Redesigning a nanobody against a DUF7553 family protein

The starting design is a nanobody that sets all three binding loops against a helical face of its target, a DUF7553 family protein from Haloarculaceae.

Target: MASRLAIARDAVQTASERTDDPTVHEQCQSIVQALSGLAGEETLDDDVREGDRLEQLEHQLVKLGDQTDGVVQRQLSVARDNIDRFRQERAPDWESDSQ

Starting nanobody: DVQLVESGGGLVQAGGSLRVSCAASGRTSSIFNMGWFRQAPGKEREFVAAISDFKGRTYYADSVKGRFTISRDSAKNTVYLQMNSLKPEDTAVYYCAAGTNVGLRLSTSPSDYKYWGQGTQVTVSS

Here is the predicted structure of the unmutated complex.
Amino acid sequence: MASRLAIARDAVQTASERTDDPTVHEQCQSIVQALSGLAGEETLDDDVREGDRLEQLEHQLVKLGDQTDGVVQRQLSVARDNIDRFRQERAPDWESDSQ
Amino acid sequence: DVQLVESGGGLVQAGGSLRVSCAASGRTSSIFNMGWFRQAPGKEREFVAAISDFKGRTYYADSVKGRFTISRDSAKNTVYLQMNSLKPEDTAVYYCAAGTNVGLRLSTSPSDYKYWGQGTQVTVSS
């Protein structure tokens, strides 16, 4: 089965291909690159945790979704949902209670 | 699209303090990073500080770290640069910049910022 991060990346790639807004296109491509890096990363050279990186991407996807509609917005929602589920599947039980 | 307006520049004596502001308007939901650059006469524009829309993360040029503080009022789309312990070498036009490219780290390259203000002059007398 495709991983949740791969599903999220593919959804953002589809959004980038479907938008006619150059700013949305550039932002989607940047998110695709960030998700690809997370899928292949071997080490973390700074103090940024994987959870913080994914939370930042979700924040960015929310802001981007608010600027979009139609199929583009739906694909960004797919990406966000998969990142959220990926984070929930790896979160300790006490973190899941905090929402 | 996005307009950035700086304010608060002026003349200040060495050792003094000054706060500059940058107000963003227009399509501000597309902005993920804001920052400050500066340019002295005859020099290239150099990075000063940046702040992320995410958790207010910040990054500073080594030359200003410990003296300058960047902050953001999330409700007002306004970014501030508090400049303390000013030196004559800090004399420059200070430009506000906003980036729409997302990434996991704040960028120090001017080419990564899409929107720019007109600049505000900061002059530090000896």
């Amino acid at each position: 089965m495709a991983s949740r991060l791969a599903i999220a990346r593919d959804a953002v790639q589809t959004a980038s291909e479907r938008t006619d807004d150059p700013t949305v296109h550039e932002q989607c491509q940047s998110i695709v690159q960030a998700l690809s890096g997370l899928a292949g990363e071997e080490t973390l050279d700074d103090d940024v945790r994987e959870g913080d990186r994914l939370e930042q991407l979700e924040h960015q996807l929310v802001k981007l979704g608010d600027q979009t509609d139609g199929v583009v917005q739906r694909q960004l929602s797919v990406a966000r949902d998969n990142i959220d589920r990926f984070r929930q599947e790896r979160a300790p039980d006490w973190e899941s209670d905090s929402q | 699209d996005v307009q950035l307006v700086e304010s608060g520049g002026g003349l200040v004596q060495a050792g003094g303090s000054l706060r500059v502001s940058c107000a963003a308007s227009g399509r501000t939901s597309s902005i993920f990073n804001m920052g400050w650059f500066r340019q002295a006469p005859g020099k290239e524009r150099e990075f000063v500080a940046a702040i992320s829309d995410f958790k207010g993360r910040t990054y500073y040029a080594d030359s200003v770290k410990g003296r300058f503080t960047i902050s953001r009022d999330s409700a007002k789309n306004t970014v501030y640069l508090q400049m303390n312990s000013l030196k004559p070498e800090d004399t420059a036009v200070y430009y506000c910049a906003a980036g729409t490219n997302v990434g996991l780290r704040l960028s120090t390259s001017p080419s990564d910022y899409k929107y720019w203000g007109q600049g505000t002059q900061v002059t530090v007398s000896s």

Numbering is sequential along each chain and follows no antibody scheme. CDR1 lies by target Q27, K63 and Q67. CDR2 meets target D52, E55, H59 and K63, while CDR3 reaches across target I31 and L57. Every structure and verdict here is a computed view of the interface, not a laboratory measurement. Each step starts from the baseline, the best design so far.

Step 1. Q: Binder R27 forms a salt bridge with target D21 and a hydrogen bond with Q67, while binder F32 rests against target Q27, Q60 and K63. Would R27D with F32H likely compromise the binder's hold? A: Yes, severely, according to the prediction. No reliable pose emerges. Charge reversal near target D21 or poorer packing by histidine could be responsible.

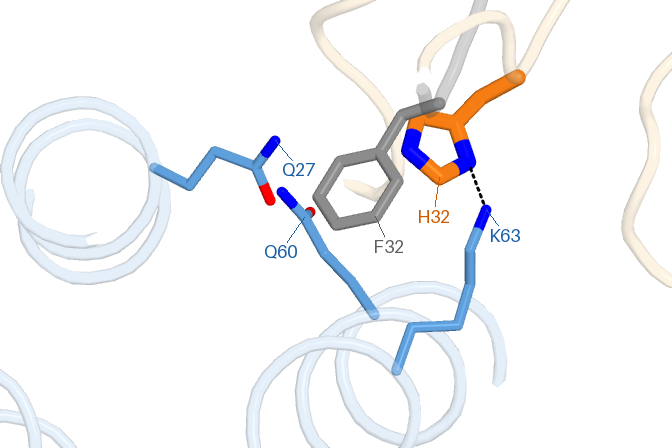
F32H beside target Q27, Q60 and K63, with the old side chain gray, the new one orange and target residues blue. Here and below, any dashes link polar atoms that lie close in one sampled model; the text goes by what most predictions agree on, which may be fewer bonds.

Step 2. Q: Binder F54 lies against target E55, Q56 and H59, and binder V102 against target S30, I31 and Q60. Do F54N and V102F make a weaker binder? A: Yes, a much weaker one is predicted. Its placement is uncertain. Asparagine may offer too little packing surface, or phenylalanine too much bulk.

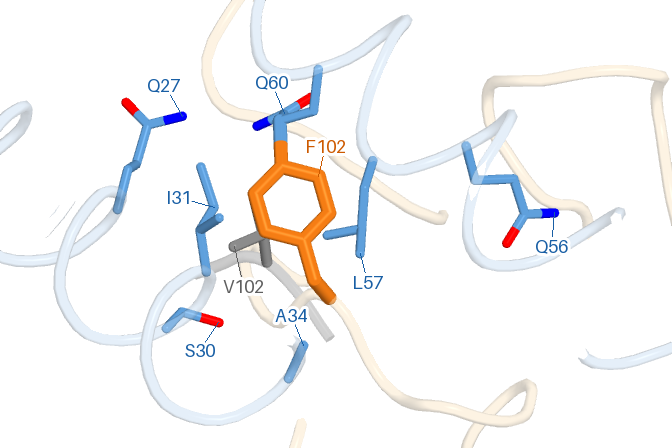
V102F among target residues including S30, I31 and Q60.

Step 3. Q: Binder D53 hydrogen-bonds to target H59 and forms a salt bridge with K63. What does D53R do to complex formation? A: Complex formation is predicted to be strongly disfavoured. There is no dependable pose, plausibly because a long, positive side chain now faces the target's lysine.

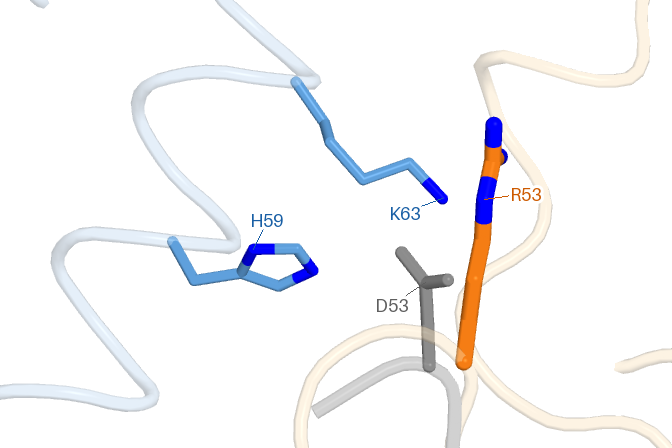
D53R laid onto the earlier design's pose, with target H59 and K63.

Step 4. Q: D53T replaces that same aspartate, and L104E replaces a leucine touching target R53 and L57. Claim: this variant binds better than the baseline. Agree or disagree? A: Disagree; it is predicted to bind far worse. It finds no clear placement. Losing the salt bridge and putting a charge against a leucine could each be costly.

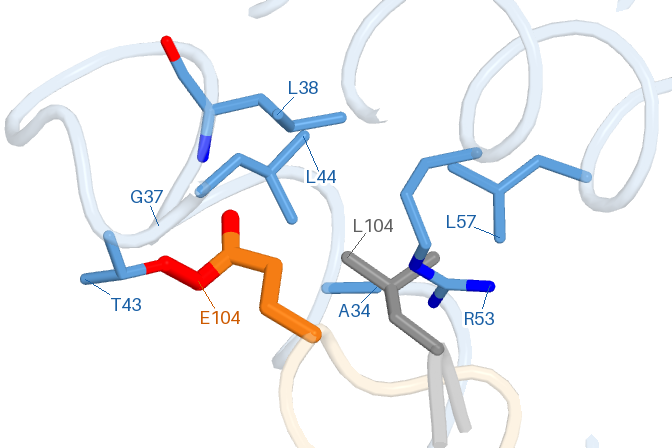
L104E with nearby target residues, including A34, L38, R53 and L57.

Step 5. Q: In CDR3, G99 has no lasting target contact, the G103 backbone hydrogen-bonds to target Q56, and R105 grazes target D46. Would G99A, G103E and R105S loosen the hold? A: Unlikely; the predicted hold stays about the same. None of the new residues makes steady contact, but binder V102 gains a backbone hydrogen bond to target S30, perhaps offsetting the lost one. The replacements are not kept.

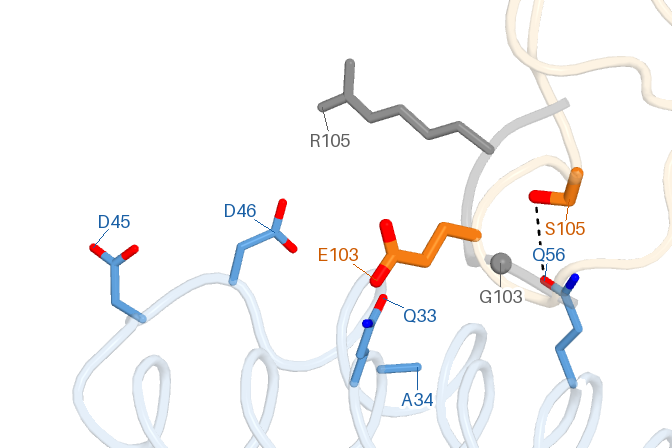
G103E and R105S with target Q33, A34, D45, D46 and Q56.

Step 6. Q: S109, in CDR3, has no regular partner on the target. Might S109D make this a weaker binder? A: Not weaker, just roughly equivalent in the prediction. The aspartate also lacks a partner, which probably explains the indifference, although binder L104 stops touching target L57. The baseline stands.

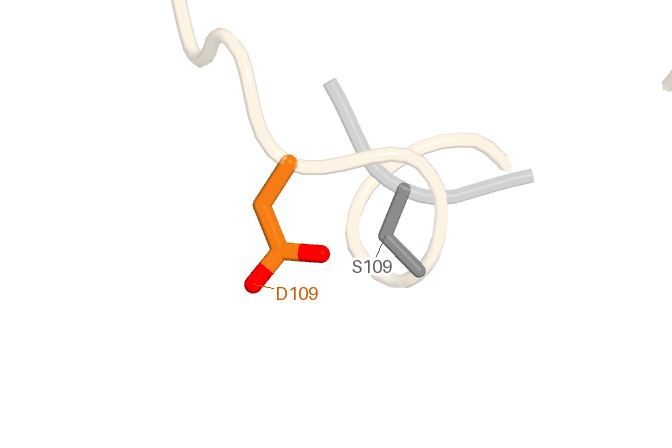
S109D, with no target residue close enough to draw.

Step 7. Q: R57, in CDR2, forms a salt bridge with target D52. How does R57S affect complex formation? A: It is predicted to leave it about unchanged. Serine makes no steady contact, and binder L104 again loses target L57. This salt bridge seems dispensable here, though the replacement is not adopted.

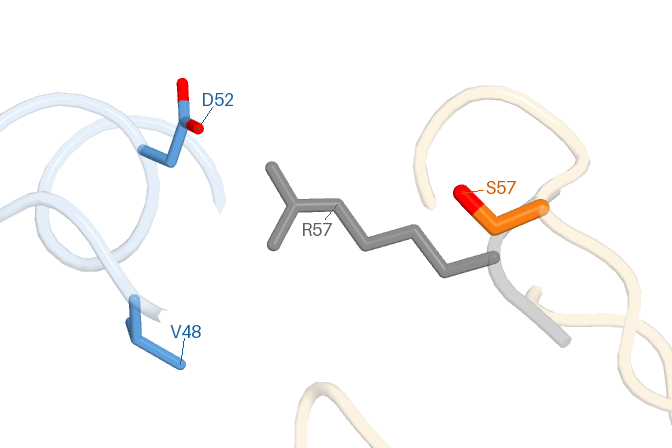
R57S near target V48 and D52.

Step 8. Q: Binder R27 engages target D21 and Q67, while binder R105 only brushes target D46. Claim: R27T with R105Y beats the baseline. Agree or disagree? A: Disagree; predicted binding is worse. With no trustworthy pose, the loss of arginine contacts cannot be separated from the arrival of a bulky ring.

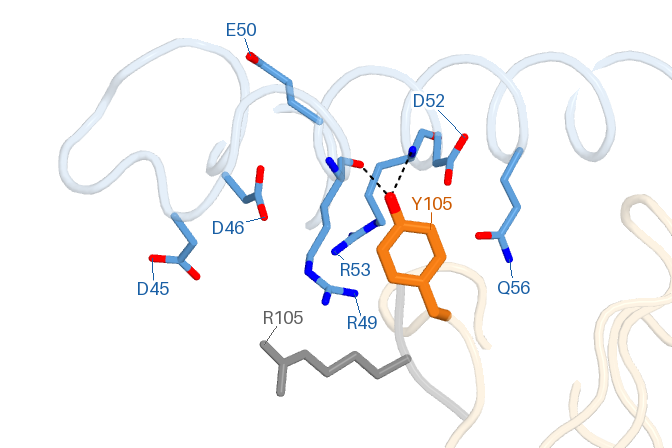
R105Y with target residues including D45, D46, R49 and R53.

Step 9. Q: Binder G103 reaches target Q56 through a backbone hydrogen bond. Would G103M compromise the hold? A: Unlikely; the hold is predicted to tighten. That bond survives, binder N101 now touches target S30, and binder V102 adds a backbone hydrogen bond to target S30 and packing against L57. Methionine may help indirectly, by settling its neighbours. This becomes the baseline.

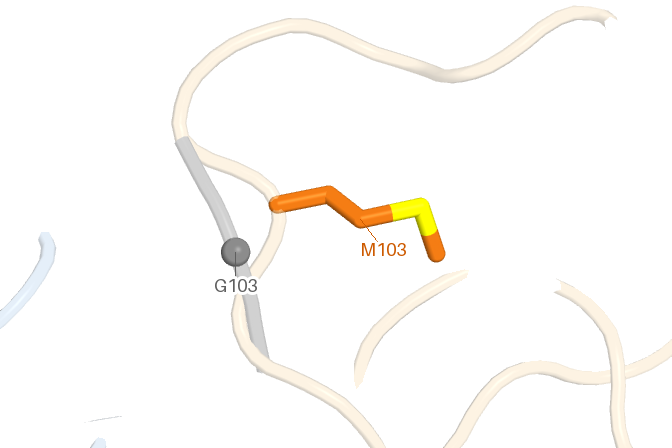
G103M, with no target residue near enough to show.

Step 10. Q: K55, in CDR2, forms salt bridges with target D52 and E55. Does K55G make a weaker binder? A: Yes, it is predicted to be weaker. The pose becomes uncertain, probably because glycine offers no positive charge to this acidic patch.

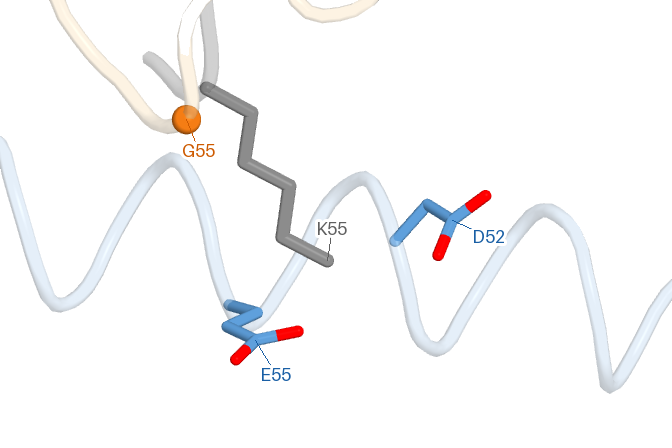
K55G beside target D52 and E55.

Step 11. Q: Binder R27 currently touches target D21, T23 and Q67. Binder N33, also in CDR1, has no steady contact, and the M103 backbone bonds to target Q56. What do R27S, N33D and M103G do to complex formation? A: It is predicted to be strongly favoured. Neither S27 nor D33 makes lasting contact, while the restored G103 bonds through its backbone to target Q60. Binder D53, F54 and V102 gain packing against target H59, D52 and Q27, respectively. Binder S30 loses its bond to target Q27, and binder N101 and V102 lose their recent contacts with target S30. The loops may be seating better, but no single replacement can take the credit. All three enter the baseline.

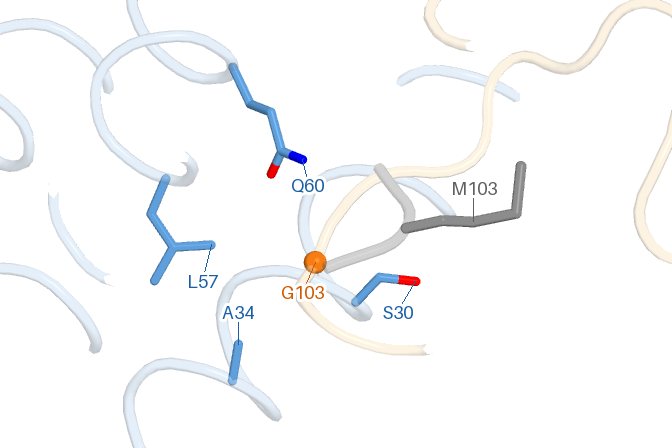
M103G, with the old binder laid onto the new pose, near target S30, A34, L57 and Q60.

Step 12. Q: Binder R57 now leans on target D52 as well as pairing with its charge. Claim: R57L improves on the baseline. Agree or disagree? A: Disagree; it is modelled to bind worse. Leucine only skims target Q56, and binder F54 loses contact with target D52. Since serine is tolerated in step 7, either a greasy side chain suits this polar spot poorly or arginine matters more in this baseline.

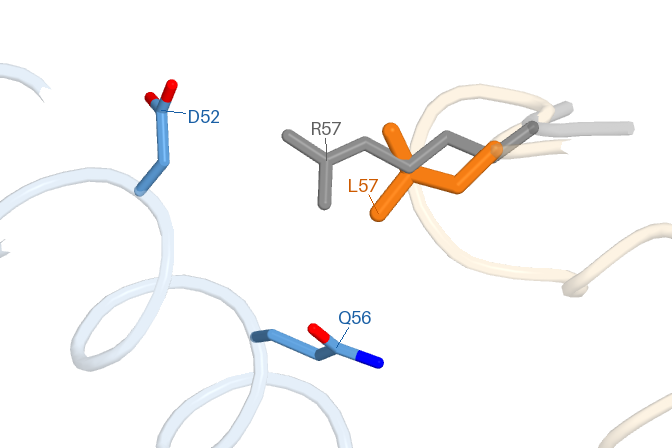
R57L with target D52 and Q56.

Step 13. Q: Binder K55 still pairs with target D52 and E55. Would K55N compromise the hold? A: Yes, the predicted loss is large. No convincing pose remains. Like glycine, asparagine is uncharged and shorter than lysine, suggesting that polarity alone is not enough.

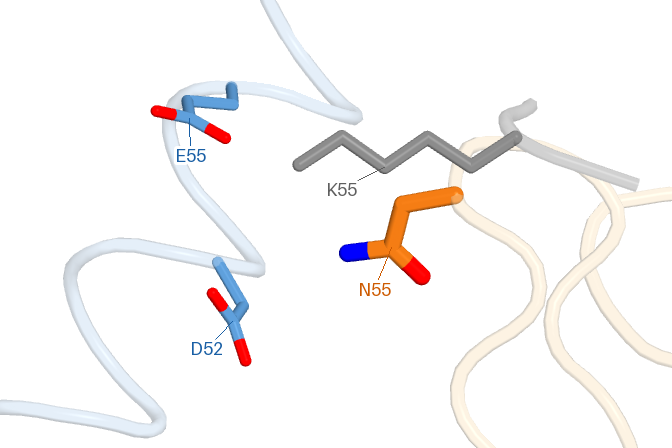
K55N beside target D52 and E55.

Step 14. Q: The binder's S29 backbone bonds to target Q67. Binder F54 covers target D52, E55, Q56 and H59, and binder L104 nestles among target A34, L38, R53, Q56 and L57. Might S29V, F54N and L104I weaken binding? A: Yes, much weaker binding is predicted. The placement is unresolved. F54N, shared with step 2, is a suspect, but it is never tested alone.

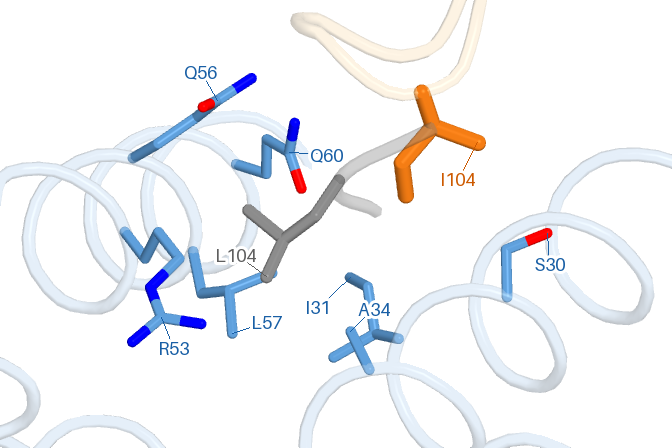
L104I laid onto the earlier design's pose, with target residues including A34, R53, Q56 and L57.

Step 15. Q: Neither G99 nor P110, both in CDR3, touches the target consistently. What do G99S and P110E mean for complex formation? A: It is predicted to be favoured. The new residues make no steady contact either, so the contacts do not explain the gain. Both replacements join the baseline.

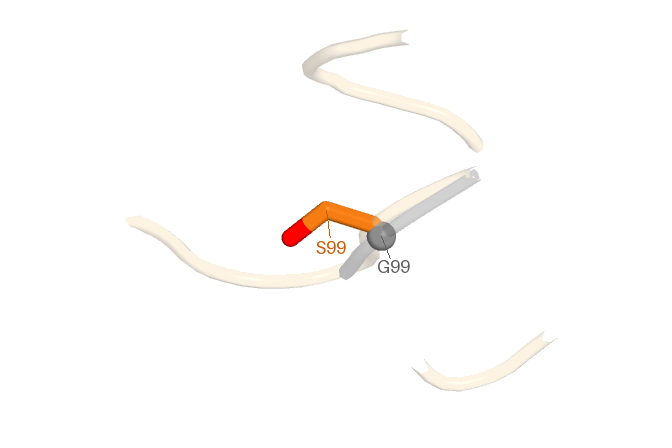
G99S, with no target residue within drawing range.

Step 16. Q: Binder S29 and K114 hydrogen-bond to target Q67 and T23, respectively, and binder V102 sits against target Q27, I31 and Q60. Claim: S29Y, V102F and K114Q make a better binder. Agree or disagree? A: Disagree; predicted binding is far worse. The pose shifts. Y29 lies against target T23 and Q67 and makes a backbone bond to K63, F102 moves to target A34, Q56 and L57, and Q114 has no steady partner. Binder S30 regains its bond to target Q27, but binder F32 and D53 lose packing against target K63 and H59, and binder G103 loses a bond to target Q56. The larger rings may displace the loops, though the three effects cannot be separated.

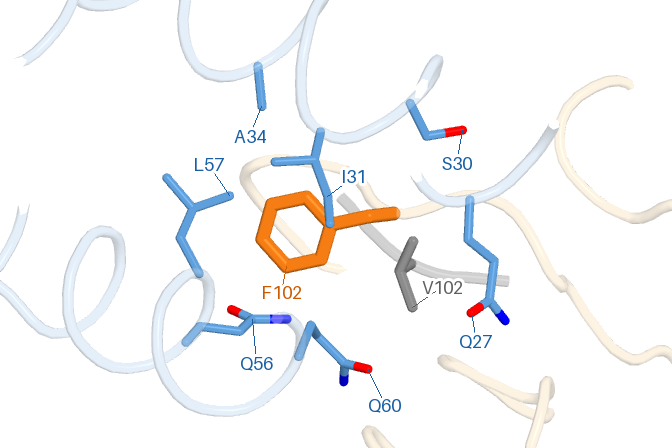
V102F among target residues including Q27, I31, A34, Q56 and L57.

The best design overall comes from step 15. It carries R27S, N33D, G99S and P110E, has a confidently modelled interface, and is predicted to bind far better than the start.

Final nanobody: DVQLVESGGGLVQAGGSLRVSCAASGSTSSIFDMGWFRQAPGKEREFVAAISDFKGRTYYADSVKGRFTISRDSAKNTVYLQMNSLKPEDTAVYYCAASTNVGLRLSTSESDYKYWGQGTQVTVSS

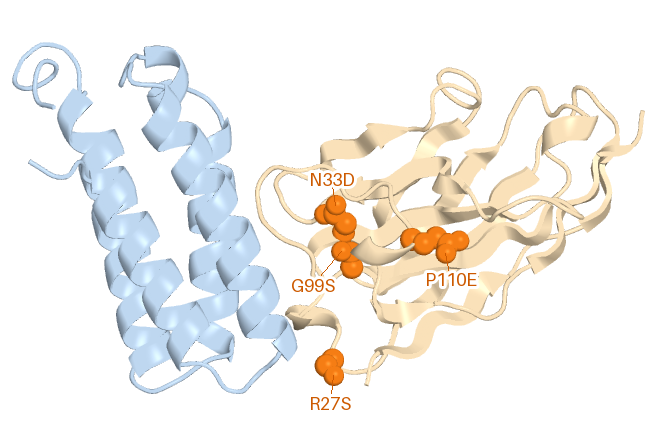
The final complex, with the target pale blue, the binder pale orange and side chains that differ from the start as orange spheres.

What does this target want? In CDR2, the predictions favour matched charges: lysine at binder 55 for target D52 and E55, and aspartate at binder 53 for target H59 and K63. Single replacements support both. Binder R57 also pairs with target D52, though the evidence for needing it is mixed.

For packing, the predictions favour aromatic rings at binder 32 and 54, a compact valine at 102 against target I31, and leucine at 104 against target A34, L38 and L57. These preferences are less certain, since those positions only change alongside others. Backbone hydrogen bonds from binder S29, I31, T100 and G103, plus the bond from K114 to target T23, complete the interface.

The predictions argue against reversing the charge at binder 53, removing it at 55, placing leucine at 57 and, more tentatively, adding bulk at 102. None of the retained replacements steadily touches the target, so the favoured approach is to preserve the contact residues and vary the loop positions around them.